# Substitutions in a minibinder against a PAS domain-containing protein

The target is a PAS domain-containing protein from Alphaproteobacteria.

Target sequence: MSIDIADLFDGSAAAPTADRRITNRLMESWARADRDRFPSWASLQNHDLGDDWNWIFVVDLARSVGFPCFTFLGDKLAKLSDVYLSGSEDWTVSLLEKVTNDVFDAAAVEGPLDRDDVLTLCDGRRLLVRAVTLPLADDGQIISHAIGAVNGRFATNAKARLVAIK

Starting binder: SQEEIKKYQDQIMSAKKSAIDNYKKEGLVQESNLEIIGDFYEKKLIRLAKKGDKKIFDDLVDFLKNL

Predicted structure:
Amino acid sequence: MSIDIADLFDGSAAAPTADRRITNRLMESWARADRDRFPSWASLQNHDLGDDWNWIFVVDLARSVGFPCFTFLGDKLAKLSDVYLSGSEDWTVSLLEKVTNDVFDAAAVEGPLDRDDVLTLCDGRRLLVRAVTLPLADDGQIISHAIGAVNGRFATNAKARLVAIK
Amino acid sequence: SQEEIKKYQDQIMSAKKSAIDNYKKEGLVQESNLEIIGDFYEKKLIRLAKKGDKKIFDDLVDFLKNL
């Protein structure tokens, strides 16, 4: 039985007093973490991010040769591996891979990256995505991992209704 | 063909098992995550096999065996 990903994103609402976006909350957690040049995954995994962990991933960069080697994959993010984009995109690349694509760029710039995107799914729905990707270092010095978070919501679009009639 | 699908299925399950074994051996992930990650790689291999993209399929198999 497949789940509609709209139900996944509907359950990602922030607490009333916190920043509404998980990407900002992860960025703040990363910024305040104990560190030398970069925080370690070992240090960050102890932070209390509650349900935000379901939308977080960690990649081992040294082991990610051509494909991501996940050290952690949030339960709701993992469900995006069942979703594919329409159009000229490589249909063997899932939504999960699309929203986690910045891990090597974050390592290269040695700092946080965020990206806003509008993705069209195979069913014609448009997903507004914000993703953040941040470097981690096991030894505090040499970047060894990347951690990221994904926030998304579906756009309301009257034009999508007209296309479906065709 | 049925024979080509069976060939890919055997390769896919072998690669998935190798990946799971390597993750466990290296302590790369929490046990609760292991099934989730294994299913991700399996699904990607299945799609590559259906597309007939042998190079990327073989590359992913090699990746999973060398984790």

All structures and binding outcomes here are computational predictions, and none comes from an assay.

1. True or false: compared with the baseline (the best design so far, initially the starting binder), I36F+L60V+F63L changes predicted binding very little. False; it deteriorates sharply. In the baseline, binder Ile36 rests against target Leu73, while Leu60 and Phe63 of the binder's third helix cover target Phe67. The variant cannot be placed reliably on the target. Enlarging one hydrophobic side chain and shrinking the others may spoil the fit. The baseline stands, as it does whenever a variant fails to beat it.

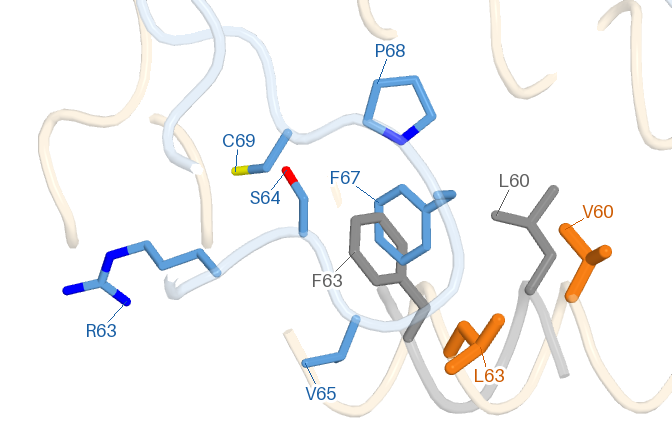
F63L and L60V near target Phe67 and Cys69, with old side chains in gray, new ones in orange and target residues in blue. The close-ups each come from a single predicted structure, whose polar contacts are dashed; the text goes by what most predictions agree on, which may be fewer bonds.

2. Does V29Y+I37Y+K44Y weaken or strengthen the predicted association with the target? It weakens it greatly. Binder Tyr29 gains hydrogen bonds to the target backbone from Phe70 to Phe72, but binder residue 37 moves from target Phe70 to Leu73. In the binder's second helix, Lys44 has a salt bridge to target Glu97 and a hydrogen bond to the target Thr92 backbone, and Tyr44 keeps neither. These losses plausibly outweigh the new bonds.

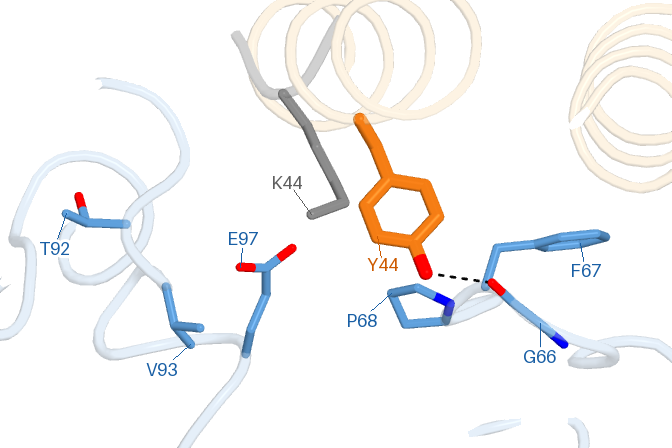
K44Y beside target Phe67, Pro68, Thr92 and Glu97.

3. How is predicted binding affected by V29F+K50Y+F63H+L67H? Very negatively. Binder Tyr50 settles against target Trp91, but Phe29 loses the loop valine's contact with target Thr71. The binder's new histidines both meet target Arg63 and leave target Cys69, and binder Tyr23 loses its hydrogen bond to the target Phe70 backbone. Polar rings probably cover this greasy loop less well than phenylalanine and leucine.

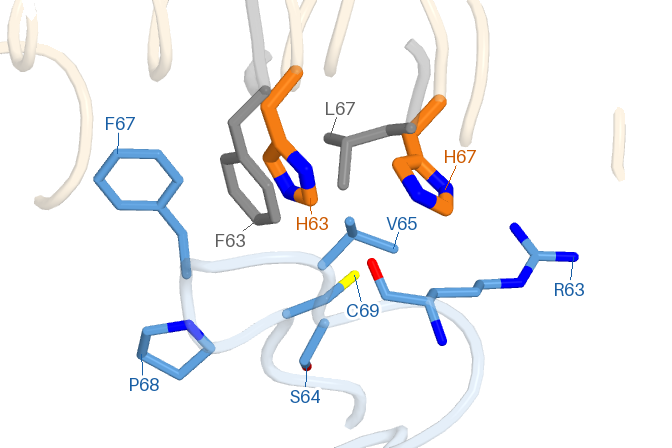
F63H and L67H beside target Arg63, Phe67 and Cys69.

4. How does K44E+R47K+D62E alter the binder's recognition of the target? Predicted recognition becomes much worse. Binder Glu44 puts a negative charge near target Glu97, where lysine supplied a positive one. The binder shifts, and its Lys47 takes over the bonds to target Glu97 and Thr92 while leaving target Tyr84. Binder residue 62 has no lasting contact in either form. Charge repulsion is the likeliest cause, though it is not tested alone.

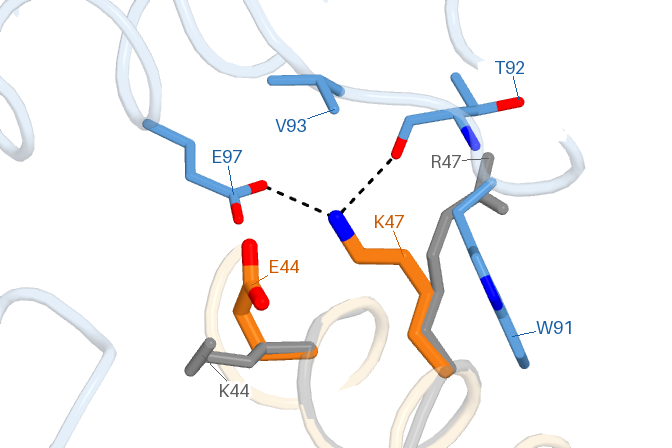
R47K and K44E near target Trp91, Thr92 and Glu97, with the old binder superimposed on the new pose.

5. What happens to predicted binding with R47M+I56F+L60E? It gets much weaker. Binder Met47 keeps arginine's contact with target Trp91 but loses those with Tyr84 and Thr92. Binder Phe56 slides from target Phe67 to Val65 and Gly66, and binder Glu60 hydrogen-bonds to that loop's backbone. The whole binder moves, giving up contacts with target Cys69, Thr71 and Leu73, so the new polar bonds seem a poor trade.

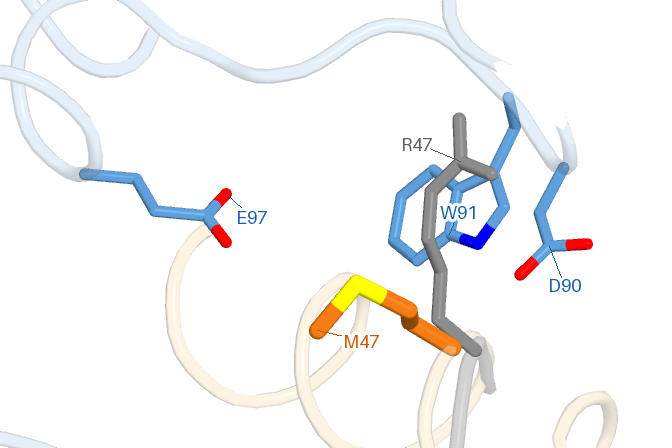
R47M near target Asp90, Trp91 and Glu97, with the old binder superimposed on the new pose.

6. True or false: compared with the baseline, E26Q+I56V+L60V changes predicted binding very little. False; it deteriorates, although less steeply than in the preceding variants. In the binder's first helix, neutral Gln26 replaces a salt bridge to target Arg63 with a hydrogen bond. The shorter valines fall back from target Phe67: binder Val56 loses touch and Val60 only grazes it. Both the lost charge and the thinner covering could contribute.

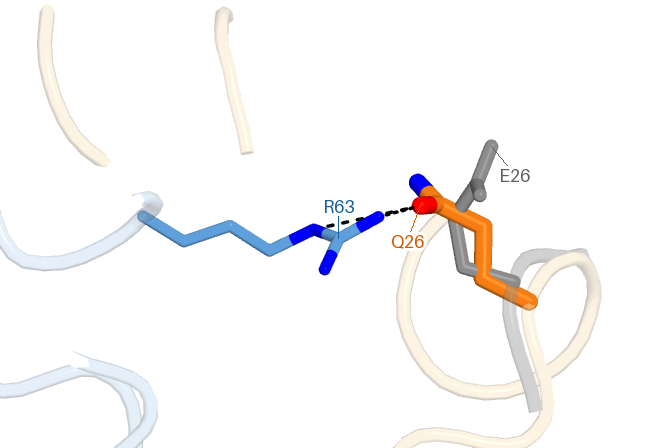
E26Q beside target Arg63.

7. Does N33D+K43R+L48R weaken or strengthen the predicted association? It weakens it greatly, and no dependable binding arrangement emerges. In the baseline, binder Asn33 hydrogen-bonds to the target Leu73 backbone, binder Lys43 pairs with target Asp82, and binder Leu48 lies against target Thr92. Aspartate cannot donate a hydrogen bond as asparagine can, and Arg48 brings charge to a nonpolar contact. Either could be harmful.

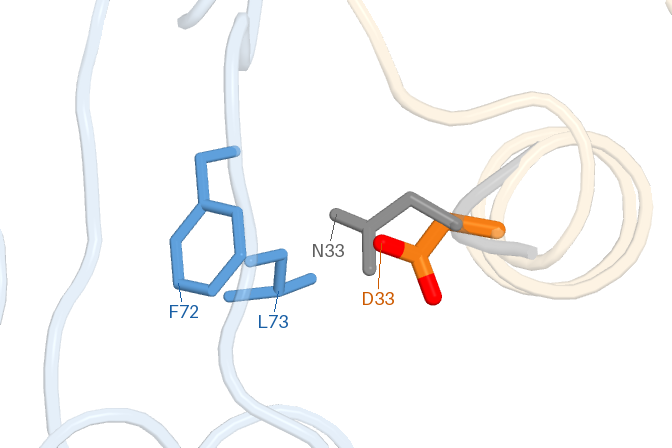
N33D near target Phe72 and Leu73, with the variant superimposed on the earlier design's pose.

8. How is predicted binding affected by I36N+I37D+F63I? Very negatively, with the binder's position left uncertain. Ile36 and Ile37, in the binder's second helix, normally meet target Leu73 and Phe70. Asparagine and aspartate would be costly to bury against these hydrophobic residues, and both suit helices poorly. Binder residue 63 also loses the ring that spans target Phe67 and Cys69.

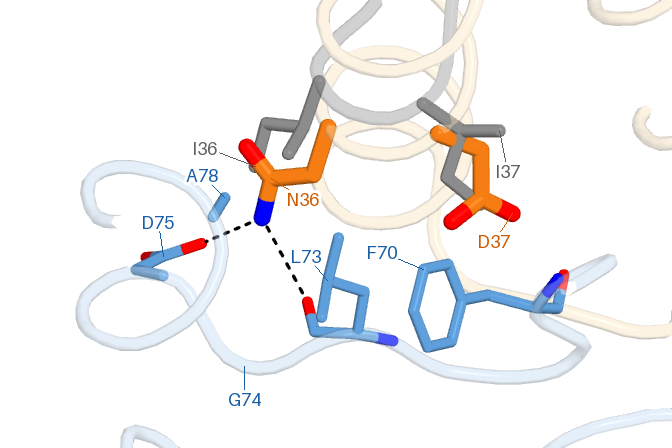
I36N and I37D near target Phe70, Leu73 and Asp75.

9. How does I12V+A15S+F40Y+K50E alter recognition of the target? Predicted recognition improves, and this variant becomes the baseline. Like the phenylalanine it replaces, binder Tyr40 sits against target Phe70, Ser81 and Leu96, but it also reaches Leu73 and hydrogen-bonds to Glu97. Binder residues 12 and 15 stay off the interface, Glu50 loses a faint contact with target Trp91, and some packing by binder Lys43, Lys44 and Arg47 disappears. A hydroxyl that serves the acid beside a hydrophobic patch is an attractive explanation, but the other substitutions may share the credit.

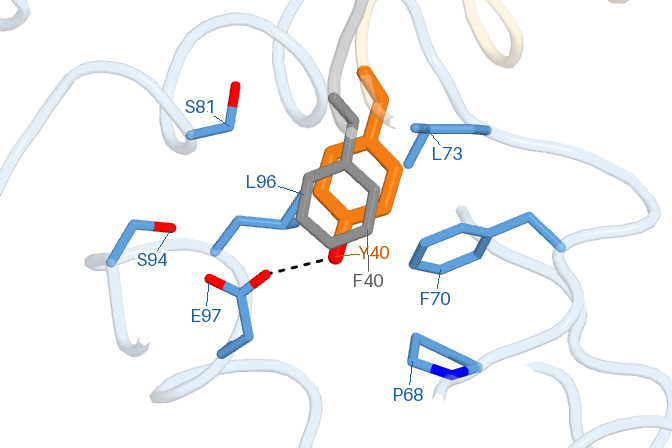
F40Y among target Phe70, Leu73, Ser81, Leu96 and Glu97.

10. What happens to predicted binding with K51R+I56E+D59S+F63I? It gets much weaker than in the new baseline. Binder Arg51 lies against target Trp91 and Thr92 but lacks lysine's salt bridge to Asp90. Binder Glu56 and Ser59 both lose target Phe67, leaving the smaller Ile63 on a less sheltered ring. Uncovering this aromatic residue probably accounts for part of the decline.

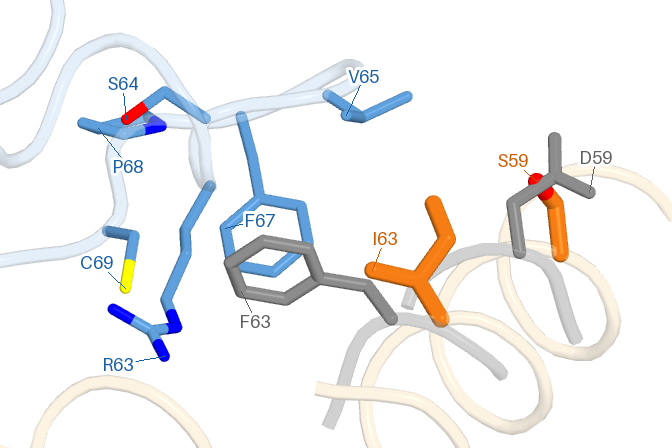
F63I and D59S near target Val65, Phe67 and Cys69.

11. True or false: compared with the baseline, Y23H+F63L+L67I changes predicted binding very little. False; it deteriorates sharply. Binder His23 preserves the hydrogen bond to the target Phe70 backbone, and binder Ile67 still meets target Cys69. Binder Leu63, however, only brushes the loop that phenylalanine covered, while binder Asp59 loses target Phe67 and binder Leu28 loses target Arg63. The contacts point most directly to the missing ring at position 63.

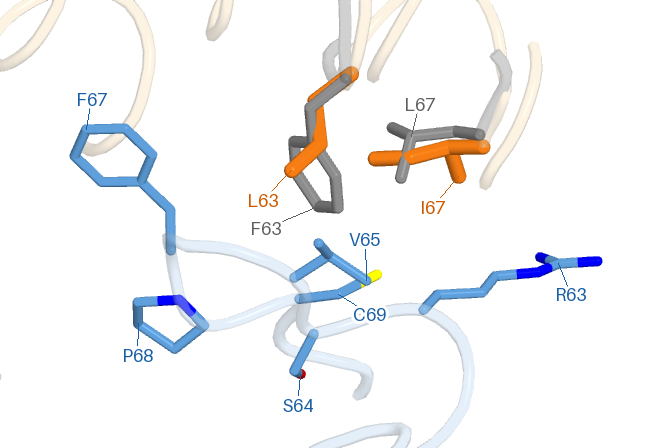
F63L and L67I beside target Arg63, Val65, Phe67 and Cys69.

12. Does Y40F+K43P+I56V weaken or strengthen the predicted association? It weakens it greatly. Binder Phe40 gives up the hydrogen bond to target Glu97 and the contact with Leu73. Binder Pro43 removes the salt bridge to target Asp82 and may distort the second helix. Binder Val56 keeps target Phe67 this time. With proline introduced alongside it, the reversal at position 40 cannot establish what the hydroxyl is worth.

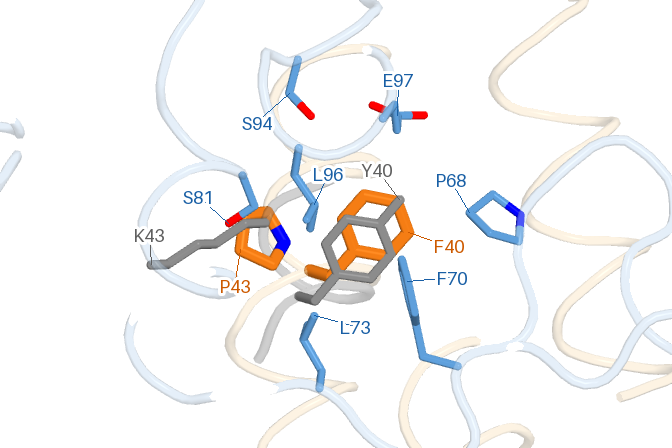
Y40F and K43P near target Phe70, Ser81, Leu96 and Glu97.

13. How is predicted binding affected by E26D+I56L+F63V? Very negatively. Binder Asp26 keeps the negative charge but loses target Arg63, presumably because it is too short. Binder Leu56 stays on target Phe67, whereas Val63 trades target Phe67 and Cys69 for Val65. Binder Tyr41 also loses its hydrogen bond to the target Pro68 backbone. Reach appears to matter as well as chemical type.

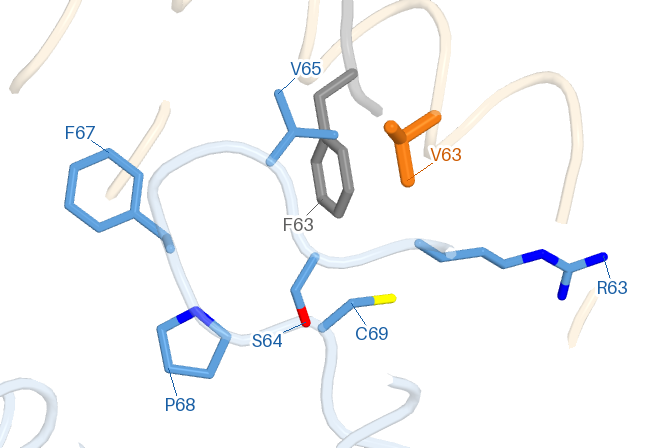
F63V beside target Val65, Phe67 and Cys69.

14. How does L28V+V29K+I56V+L60I alter recognition of the target? Predicted recognition becomes much worse, and the model finds no convincing complex. In the baseline, binder loop residues Leu28 and Val29 lean on target Arg63 and Thr71, while binder Ile56 and Leu60 flank target Phe67. Lys29 could bring positive charge near Arg63, and the other substitutions shorten or reshape nonpolar contacts. Their separate effects are unknown.

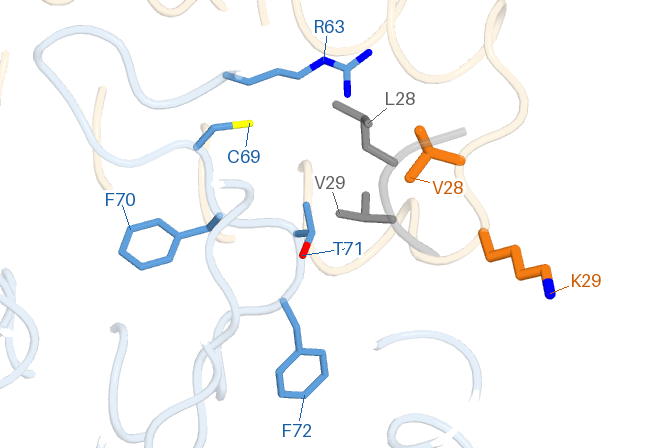
L28V and V29K near target Arg63, Phe70 and Thr71, with the variant superimposed on the earlier design's pose.

15. What happens to predicted binding with E26Q+Y41L+K43L? It gets much weaker. Binder Gln26 loses target Arg63 entirely. Binder Leu41 and Leu43 find nonpolar contacts with target Phe67 and Thr92, but give up the hydrogen bond to the Pro68 backbone and the salt bridge to Asp82. Binder Arg47 also leaves target Tyr84. The added hydrophobic surface apparently cannot replace these specific polar pairings.

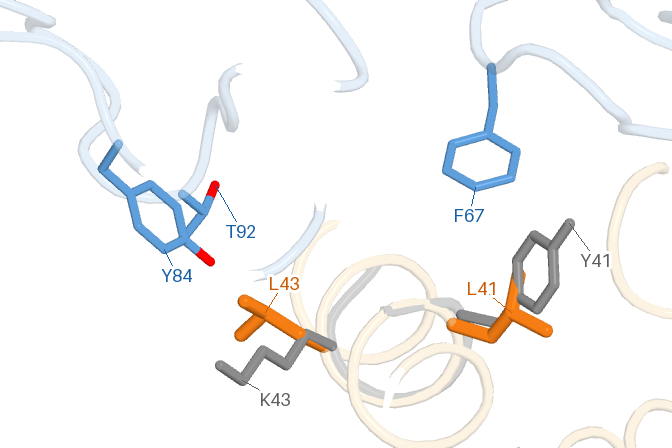
K43L and Y41L near target Phe67, Tyr84 and Thr92, with the old binder superimposed on the new pose.

16. True or false: compared with the baseline, Y23W+Y40T+D59M+L67I changes predicted binding very little. False; it deteriorates sharply, leaving no trustworthy placement. Threonine is probably too small to fill the space binder Tyr40 occupies between target Phe70 and Leu96. Binder Trp23 lacks the hydroxyl suited to bonding with the target Phe70 backbone. Binder residues 59 and 67, normally against target Phe67 and Cys69, change too, so the cause remains uncertain.

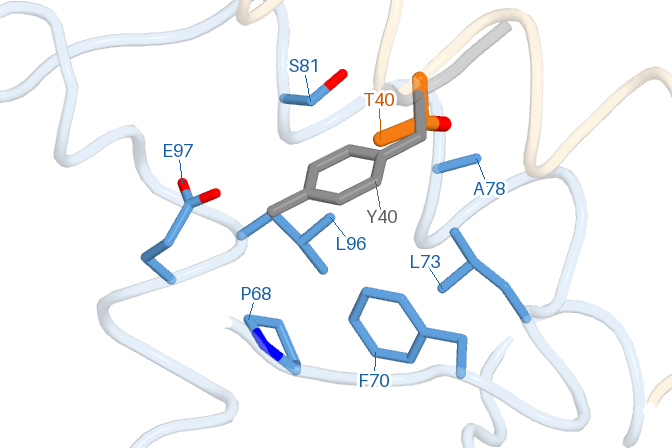
Y40T near target Phe70, Leu96 and Glu97, with the variant superimposed on the earlier design's pose.

17. Does V29I+D59T+L60F+F63L weaken or strengthen the predicted association? It weakens it greatly. Binder Ile29 keeps target Thr71, and both Phe60 and Leu63 touch target Phe67. Yet binder residues 56 and 59 lose that ring, residue 63 leaves target Cys69, and binder Tyr41 loses its bond to target Pro68. Moving the aromatic side chain one helical turn does not seem to reproduce the original fit.

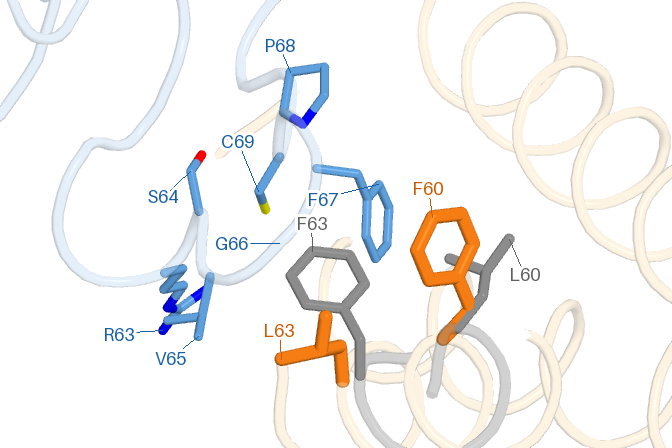
F63L and L60F beside target Val65, Phe67 and Cys69.

18. How is predicted binding affected by Y40D+Y41L+L48M+F63N? Very negatively, and the binder cannot be positioned with any assurance. Binder Asp40 would put a small acid in a largely hydrophobic site beside target Glu97. Binder Leu41 has no hydroxyl for the target Pro68 backbone, and Asn63 offers target Phe67 little nonpolar surface. Binder Met48, replacing the leucine against target Thr92, is chemically the mildest change.

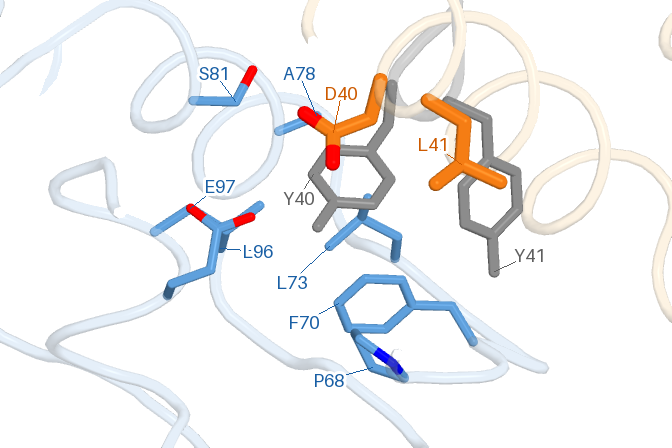
Y40D and Y41L near target Pro68, Phe70 and Glu97, with the variant superimposed on the earlier design's pose.

19. How does Y8R+G38S+R47K alter recognition of the target? Predicted recognition improves, and this variant becomes the baseline. Binder Lys47 still lies against target Tyr84, though without arginine's hydrogen bond, and binder Ile37 gains target Phe72 and Leu73. Binder residues 8 and 38 have no lasting target contact. Replacing glycine may steady the second helix, but the contacts do not settle the cause. Lys47 also appears in variant 4, which suggests that its companions drive the decline there.

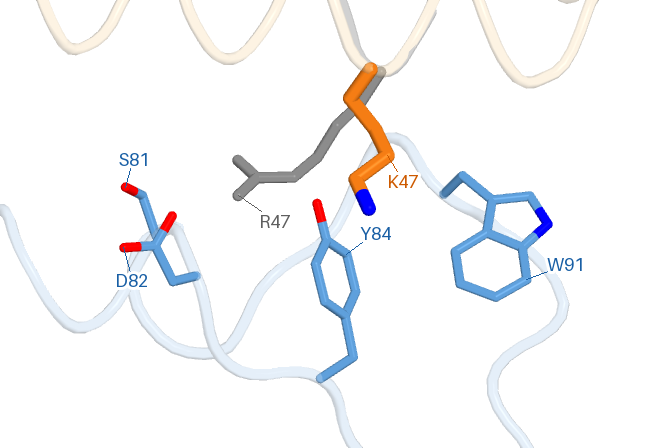
R47K near target Ser81, Asp82, Tyr84 and Trp91.

The best design overall is variant 19, which carries Y8R+I12V+A15S+G38S+F40Y+R47K+K50E relative to the start. It is predicted to bind far better than the starting binder, with a confidently modelled interface.

Final binder: SQEEIKKRQDQVMSSKKSAIDNYKKEGLVQESNLEIISDYYEKKLIKLAEKGDKKIFDDLVDFLKNL

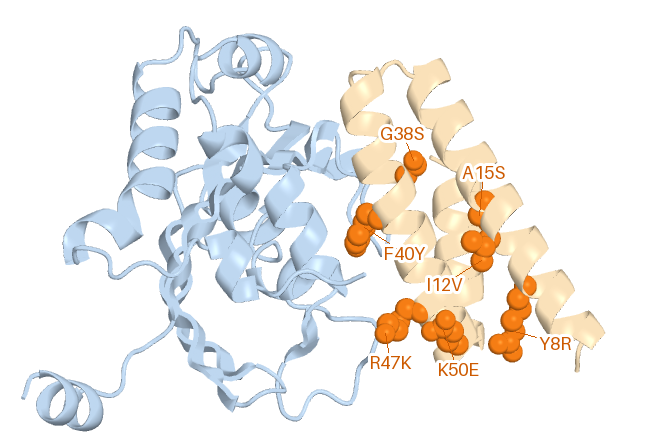
The whole final complex, with the target in pale blue, the binder in pale orange and side chains that differ from the start as orange spheres.

What does this target want from a binder? Every variant combines substitutions, so the preferences at single positions are inferences. Along the second helix, the predictions favor hydrophobic Ile36 and Ile37 against target Phe70 and Leu73, and a large aromatic at position 40, preferably a tyrosine that reaches target Glu97. They also favor enclosing target Phe67 and Cys69 with binder Ile56, Asp59, Leu60, Phe63 and Leu67. Every variant that replaces Phe63 fares far worse.

Around these patches, the predictions favor matched charges: binder Glu26 for target Arg63, Lys43 for Asp82, and Lys44 for Glu97. Binder Tyr23, Asn33 and Tyr41 supply hydrogen bonds to the target backbone, Leu28, Val29 and Leu48 add nonpolar contacts, and lysine serves at position 47 beside target Tyr84. The predictions disfavor acids at binder positions 40 and 44, polar replacements at 36 and 37, smaller side chains around target Phe67, and proline within the second helix.